Interviewer: The target is the UspA domain-containing protein from Conexibacter: MADPTKHVLVLAGLTVVSGALRAALHARAARGPAEFTLLLPASEDGAAGHRERLLVAVERLRADGLDVAGQLGDPDPLLAVRQVWDPVEYDEIVLSTFPPGRSGWLERGVPRALERATGVPVAHVVAESP

The starting minibinder is: NKSLEEIVEELKKYAEILLEEQKKSPILSVKHKEKYKKAIKELIEKVKNEEIINELKELIRSPKIDEEKVEKVIKKAVEDVKKNQ

This is the structural model for those sequences.
């Protein structure tokens, strides 16, 4: 029996284009069938630059052969996840951040808040500096 | 709350909107996607057949909208709801 495809929500800001996230998603897909949704918290008003960044990331991952789509969410990462996270739809969540000391999301306790909001463990990917 | 006909109309509307969006971009509107999913969940609440419920859930799980699959599953769901009412 083939393994069921898992649907993975990936929360990433500026690190959405990082090599670390790219490598992590490839590693996840190598462990079993996976489909990814990249959720970038960004306002609709400032969306042009954020949309382009997300598009670059999605298109690059698709060119690699991964099954990937994107969404622009609320600028607040926790509200973005609350809007999009759905246990019918998603099985796993990945959080991509800059390292400790350089990540406002880590300073605000986003990883624990995400675990609380989703009810599942958060796989944390740390990107190198931009 | 909503009738079967209202739910199906909304589901078809947002499926069509998302189909058009995905032709232009791999990035879909959160608002439109969430309304599409909400309509599917409302339809799930009316369906009794577990296999059809699972097919509806698969529509939610799919990152891309497949027009033929959406139409086929809606037809099955409508038939199930009418058969059990």
């Amino acid at each position: 029996m083939a393994d069921p495809t898992k649907h993975v929500l990936v929360l990433a800001g500026l690190t959405v284009v990082s090599g670390a996230l790219r490598a992590a998603l490839h590693a996840r897909a190598a462990r079993g069938p996976a489909e990814f949704t990249l959720l970038l918290p960004a306002s609709e008003d400032g969306a042009a630059g954020h949309r382009e960044r997300l598009l670059v990331a999605v298109e690059r991952l698709r060119a690699d052969g991964l099954d990937v789509a994107g969404q622009l969410g609320d600028p607040d990462p926790l509200l973005a996840v609350r809007q999009v996270w759905d246990p019918v739809e998603y099985d796993e969540i990945v959080l991509s951040t800059f390292p400790p000391g350089r990540s406002g999301w880590l300073e605000r306790g986003v990883p624990r808040a995400l675990e609380r909001a989703t009810g599942v463990p958060v796989a944390h990917v740390v990107a190198e500096s931009p | 709350n909503k009738s079967l006909e209202e739910i199906v109309e909304e589901l078809k509307k947002y499926a069509e909107i998302l189909l058009e969006e995905q032709k232009k971009s791999p990035i879909l509107s959160v608002k439109h996607k969430e309304k599409y999913k909400k309509a599917i969940k409302e339809l799930i609440e009316k369906v009794k057949n577990e296999e059809i419920i699972n097919e509806l859930k698969e529509l939610i799980r799919s990152p891309k909208i497949d027009e033929e699959k959406v139409e086929k599953v809606i037809k099955k769901a409508v038939e199930d709801v009418k058969k059990n009412q």

Designer: All structures and outcomes here are a model's predictions, plausible but unconfirmed by measurement.

Interviewer: The binder's K37, in helix 2, forms salt bridges with target D86 and E89 and hydrogen-bonds to the backbone of V84. Suppose K37L were present. Would the model make this a poorer binder?

Designer: Yes, it is predicted to be poorer. Leucine only grazes E89, and probably loses out because it offers this acidic patch neither charge nor hydrogen bonds.

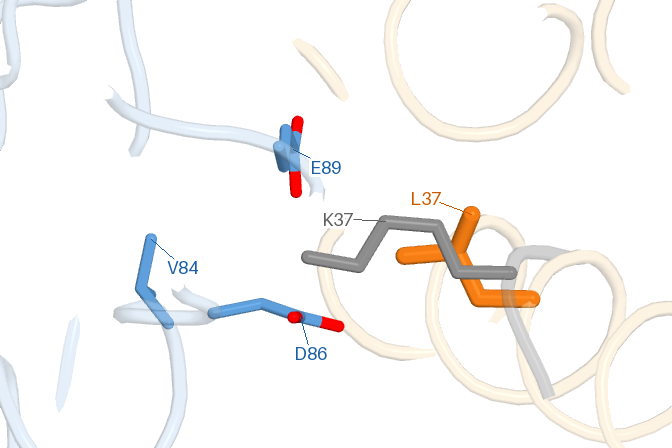
K37L near target V84, D86 and E89, with the old side chain gray, the new one orange and target residues blue. Dashes in these pictures mark polar contacts in a single prediction; the description keeps to bonds found in a majority of the models.

Interviewer: One turn earlier, binder K33 also pairs with target E89. With K33E, would the complex be more or less stable?

Designer: Far less stable, in the model, which cannot place the mutant reliably. Turning an attraction to E89 into repulsion is the likely cause.

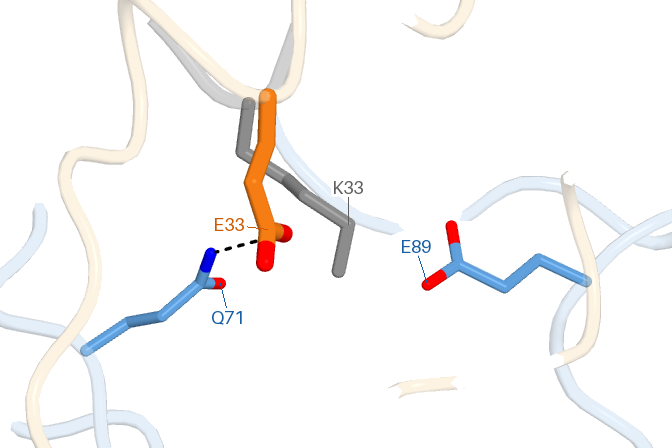
K33E with target Q71 and E89.

Interviewer: Binder loop residue L28 makes a backbone-to-backbone hydrogen bond with target G70, while K31 in helix 2 has no lasting contact. Is the L28Y, K31E mutant predicted to bind more weakly or more strongly?

Designer: More strongly, by prediction, so it becomes the incumbent, the design that new swaps build on. Tyrosine keeps the backbone bond and rests against target A69, while E31 stays clear. The added packing may help, but the swaps' effects cannot be separated.

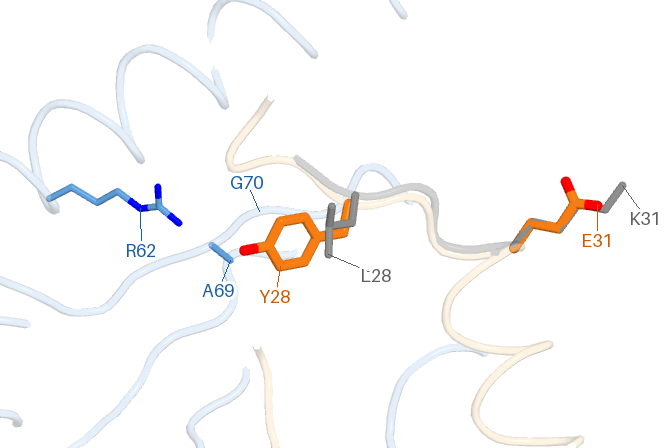
L28Y and K31E with target R62, A69 and G70.

Interviewer: Take Y28R with R61Q. Besides that tyrosine, this replaces a helix 3 arginine that bonds to target H7 and the V88 backbone and pairs with D91. Is the computed affinity left intact?

Designer: No, predicted affinity drops sharply. R28 keeps the backbone bond but brings positive charge near target R62, and Q61 retains only the V88 bond. Either could be responsible.

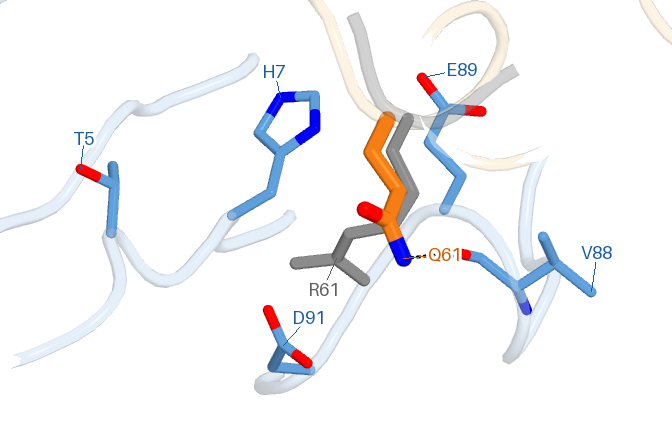
R61Q with target T5, H7, V88, E89 and D91.

Interviewer: The binder's S25, in the loop, hydrogen-bonds to target R51. Does S25Q help or hurt?

Designer: It hurts the prediction badly. Glutamine still bonds to R51 and adds packing against target L55, so the contacts don't explain the loss.

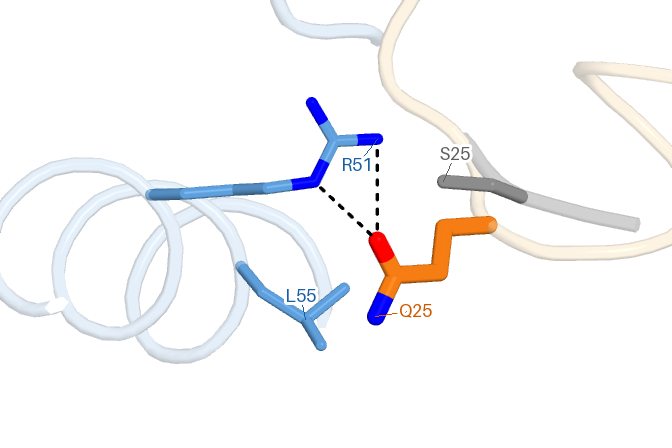
S25Q with target R51 and L55.

Interviewer: Binder E34, in helix 2, lies near the like-charged target E89. Suppose it became glutamine, E34Q. Would predicted binding be poorer?

Designer: No, it is expected to be about as good, and the incumbent stays. Q34 removes the like charge and bonds to the backbone of target Q83, which suggests that the repulsion costs little.

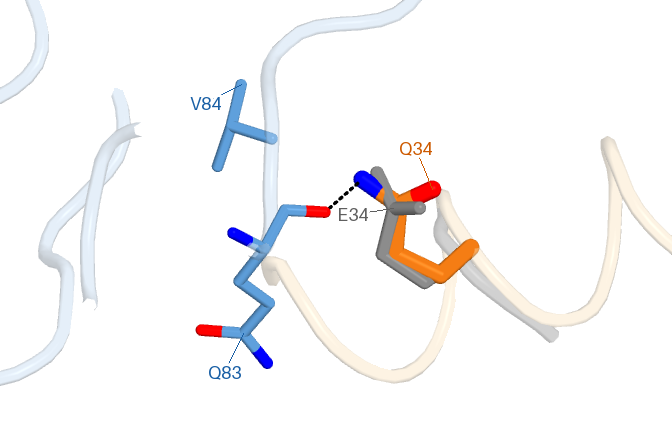
E34Q with target Q83 and V84.

Interviewer: In helix 2, V30 nestles against target Q71, Q83 and V84, and K37 pairs with D86 and E89. Would V30Q with K37Y make the complex more or less stable?

Designer: Less stable, by prediction. Q30 bonds to Q71 and the Q83 backbone, and Y37 bonds to E89, but position 37's salt bridges disappear. The new bonds may not make up for them, though neither swap is isolated here.

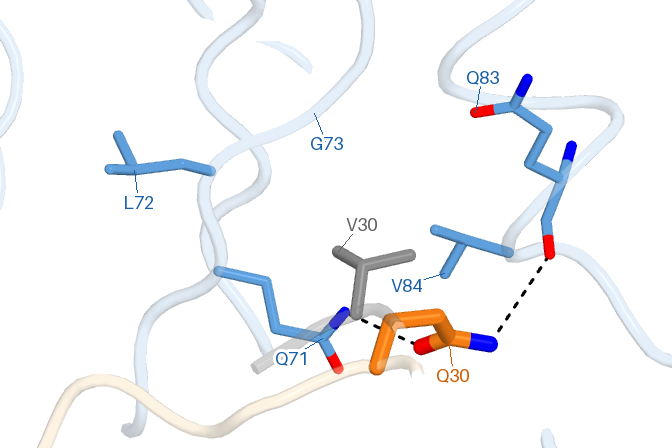
V30Q with target Q71, L72, G73, Q83 and V84.

Interviewer: Now the binder's loops: P26V, I27T, Y28H and P63E. P26 sits against target L55, V58 and R62 and bonds to the G70 backbone. I27 touches R51, L54, L55 and G70; Y28, A69 and G70; and P63, H7 and E35. Is this mutant expected to be weaker or stronger than the incumbent?

Designer: Much weaker, the model suggests, and no dependable bound arrangement emerges. Threonine puts a polar group on a largely hydrophobic surface, and glutamate could repel target E35, but blame cannot be assigned.

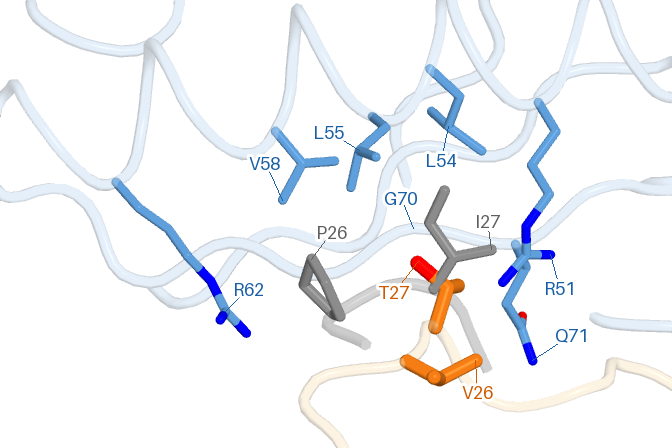
I27T and P26V, overlaid on the earlier design's pose, with target R51, L54, L55, V58, R62 and G70.

Interviewer: What about P26I alone, replacing the proline that lies against target L55, V58 and R62? Does the modelled affinity survive?

Designer: No, computed affinity falls steeply. Isoleucine keeps R62 and the G70 backbone bond but loses L55 and V58. Proline's compact ring probably both fits this helix surface and holds the binder's loop in shape.

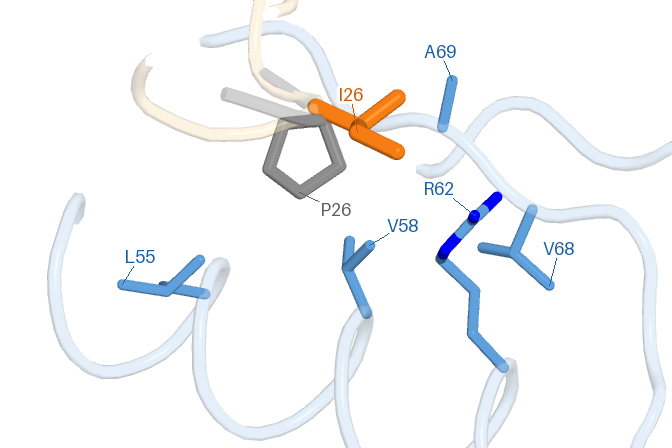
P26I with target L55, V58, R62, V68 and A69.

Interviewer: V30A trims the binder valine touching target Q71, Q83 and V84. Help or hurt?

Designer: It is predicted to hurt greatly. Alanine merely brushes Q71, L72 and V84, and seems too small to fill the space.

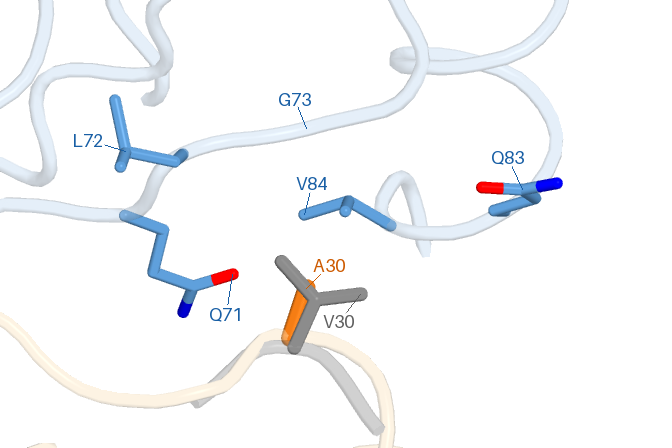
V30A with target Q71, L72, G73, Q83 and V84.

Interviewer: Binder K41, in helix 2, pairs with target D86, and I60, in helix 3, lies against V88 and E89. Suppose both became leucine, K41L and I60L. Is a poorer binder expected?

Designer: Yes, far poorer in the model. L41 scarcely reaches D86, and L60 keeps only V88. The binder's K33–E89 and K37–D86 salt bridges also go, so the pair may unsettle the fit across the acidic patch.

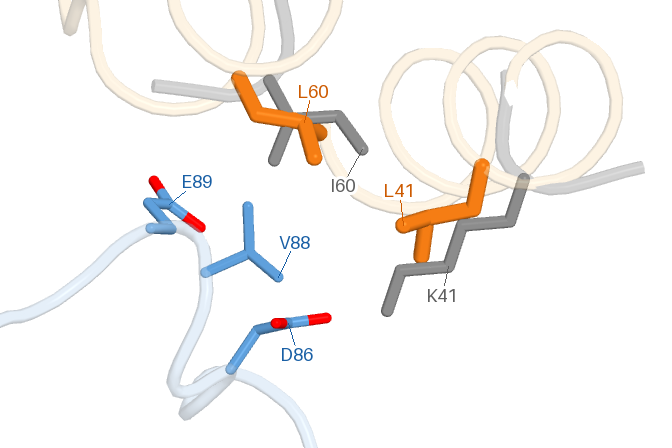
I60L and K41L with target D86, V88 and E89.

Interviewer: I27V shortens the binder side chain resting on target R51, L54, L55 and G70. More or less stable?

Designer: About equally stable, as modelled, so the incumbent keeps isoleucine. Valine touches the same residues and adds a bond from its backbone to R51. A slightly smaller branched hydrophobe apparently suffices.

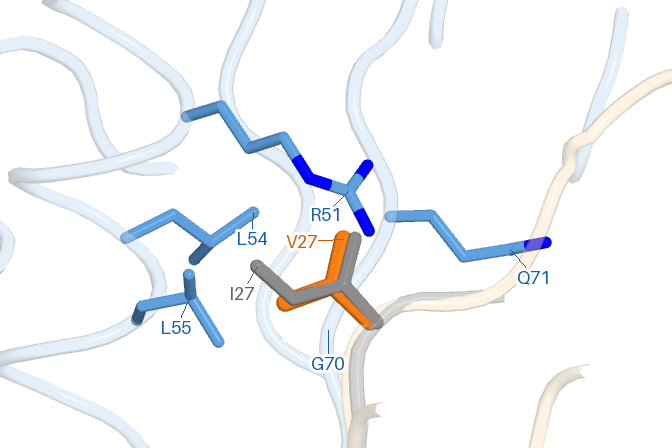
I27V with target R51, L54, L55, G70 and Q71.

Interviewer: P63, in the loop after binder helix 3, touches target H7 and E35. Is the P63I mutant predicted to bind more weakly or more strongly?

Designer: More strongly, the model suggests, and it is the new incumbent. Isoleucine gives up H7 but keeps E35 and reaches D67, V68 and A69. It probably gains by covering more of the target's strand surface.

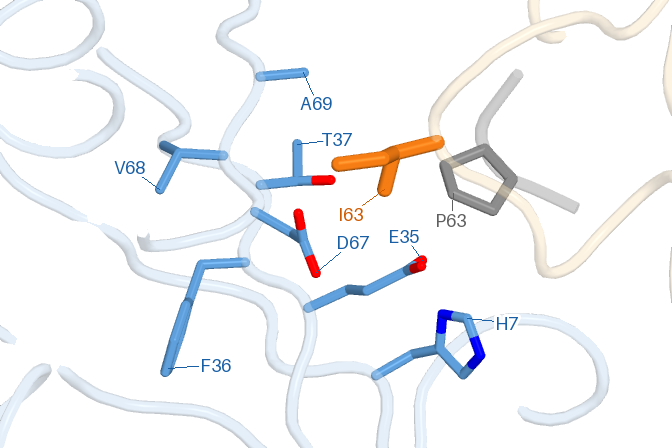
P63I with target H7, E35, T37, D67, V68 and A69.

Interviewer: In this incumbent, K37 bonds to the target's V84 backbone and pairs with D86 and E89. Does K37Y on its own preserve the computed affinity?

Designer: No, a large drop is predicted. Tyrosine touches and bonds to E89 but loses V84 and D86. As with leucine, the missing positive charge is a likely cause.

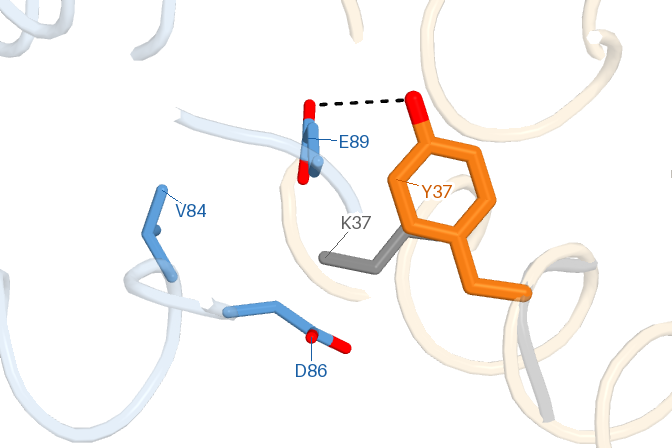
K37Y with target V84, D86 and E89.

Interviewer: Consider I27Y with R61H. Binder I27 lies on target R51, L54, L55 and G70, while R61 engages T5, H7, V88, E89 and D91. Help or hurt?

Designer: They hurt severely in the prediction, leaving the binder's placement uncertain. Tyrosine may be too bulky where isoleucine and valine fit, or histidine may fail to replace arginine's bonds.

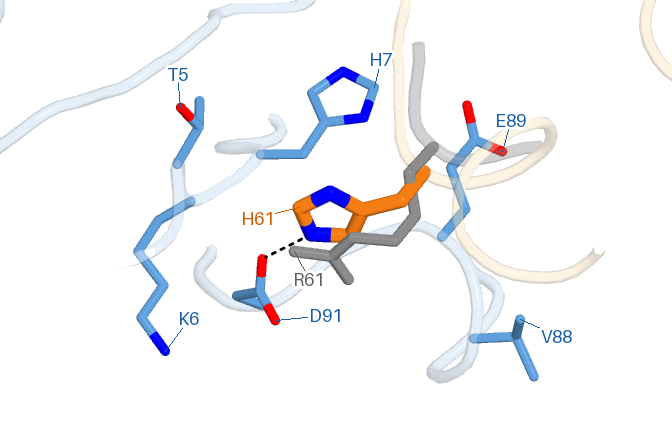
R61H with target T5, K6, H7, V88, E89 and D91.

Interviewer: Binder E34 touches target Q83 near E89, and K37 holds V84, D86 and E89. Suppose E34M and K37E went in together. Would predicted binding suffer?

Designer: Yes, it is expected to. Methionine still touches Q83, but E37 faces the negative charges of D86 and E89. I suspect that reversal, given the other results at 37, though the swaps come as a pair.

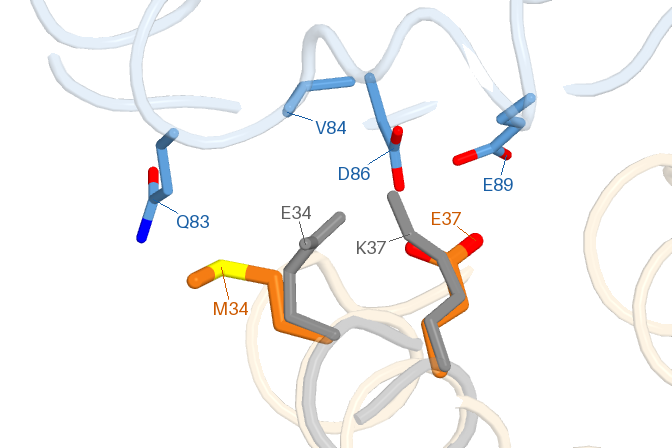
K37E and E34M with target Q83, V84, D86 and E89.

Interviewer: Take Y28L, K41H, I53K and R61N. Binder Y28 contacts target A69 and G70, K41 pairs with D86, I53 in helix 3 has no regular partner, and R61 engages T5, H7, V88, E89 and D91. Is the complex more or less stable?

Designer: More stable, by prediction, so all these swaps are kept. L28 retains the G70 backbone bond, H41 bonds to D86 and touches V88, and K53 makes no steady contact. N61 bonds to D91 and the E89 backbone, and through its own backbone to H7. Shorter polar side chains may suit 41 and 61, even though K37 loses its D86 salt bridge, but no swap can be credited alone.

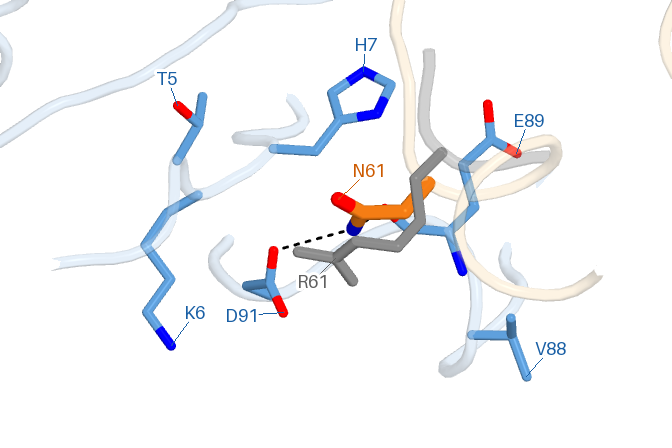
R61N with target T5, K6, H7, V88, E89 and D91.

Interviewer: Which design is best overall?

Designer: That mutant, predicted to bind far better than the start, with a confidently modelled interface. It carries K31E, K41H, I53K, R61N and P63I, with leucine restored at 28.

Its sequence is: NKSLEEIVEELKKYAEILLEEQKKSPILSVEHKEKYKKAIHELIEKVKNEEIKNELKELINSIKIDEEKVEKVIKKAVEDVKKNQ

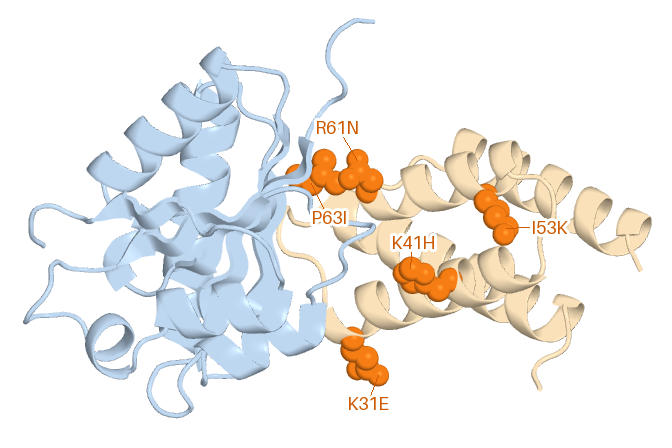
The final complex, with the target pale blue, the binder pale orange and side chains that differ from the start as orange spheres.

Interviewer: What does this target want from a binder?

Designer: The predictions favor a loop whose backbone bonds to target G70 at binder positions 26 and 28, with proline at 26 and isoleucine or valine at 27 against the helix bearing L55. They favor serine at 25, valine at 30 against target Q71, Q83 and V84, and isoleucine at 63 on the strands around E35 and A69.

The target's acidic loop calls for lysine at binder positions 33 and 37, both pairing with E89. Around it, the best design has K57 and I60 against V88, and hydrogen-bonding H41 and N61 facing D86 and D91, though these are never varied singly. Position 34 accepts glutamate or glutamine.

The predictions argue against negative charge at 33, losing the lysine at 37, shrinking 30, and putting glutamine at 25 or isoleucine at 26. Less certainly, they discourage arginine at 28 and polar or bulky side chains at 27.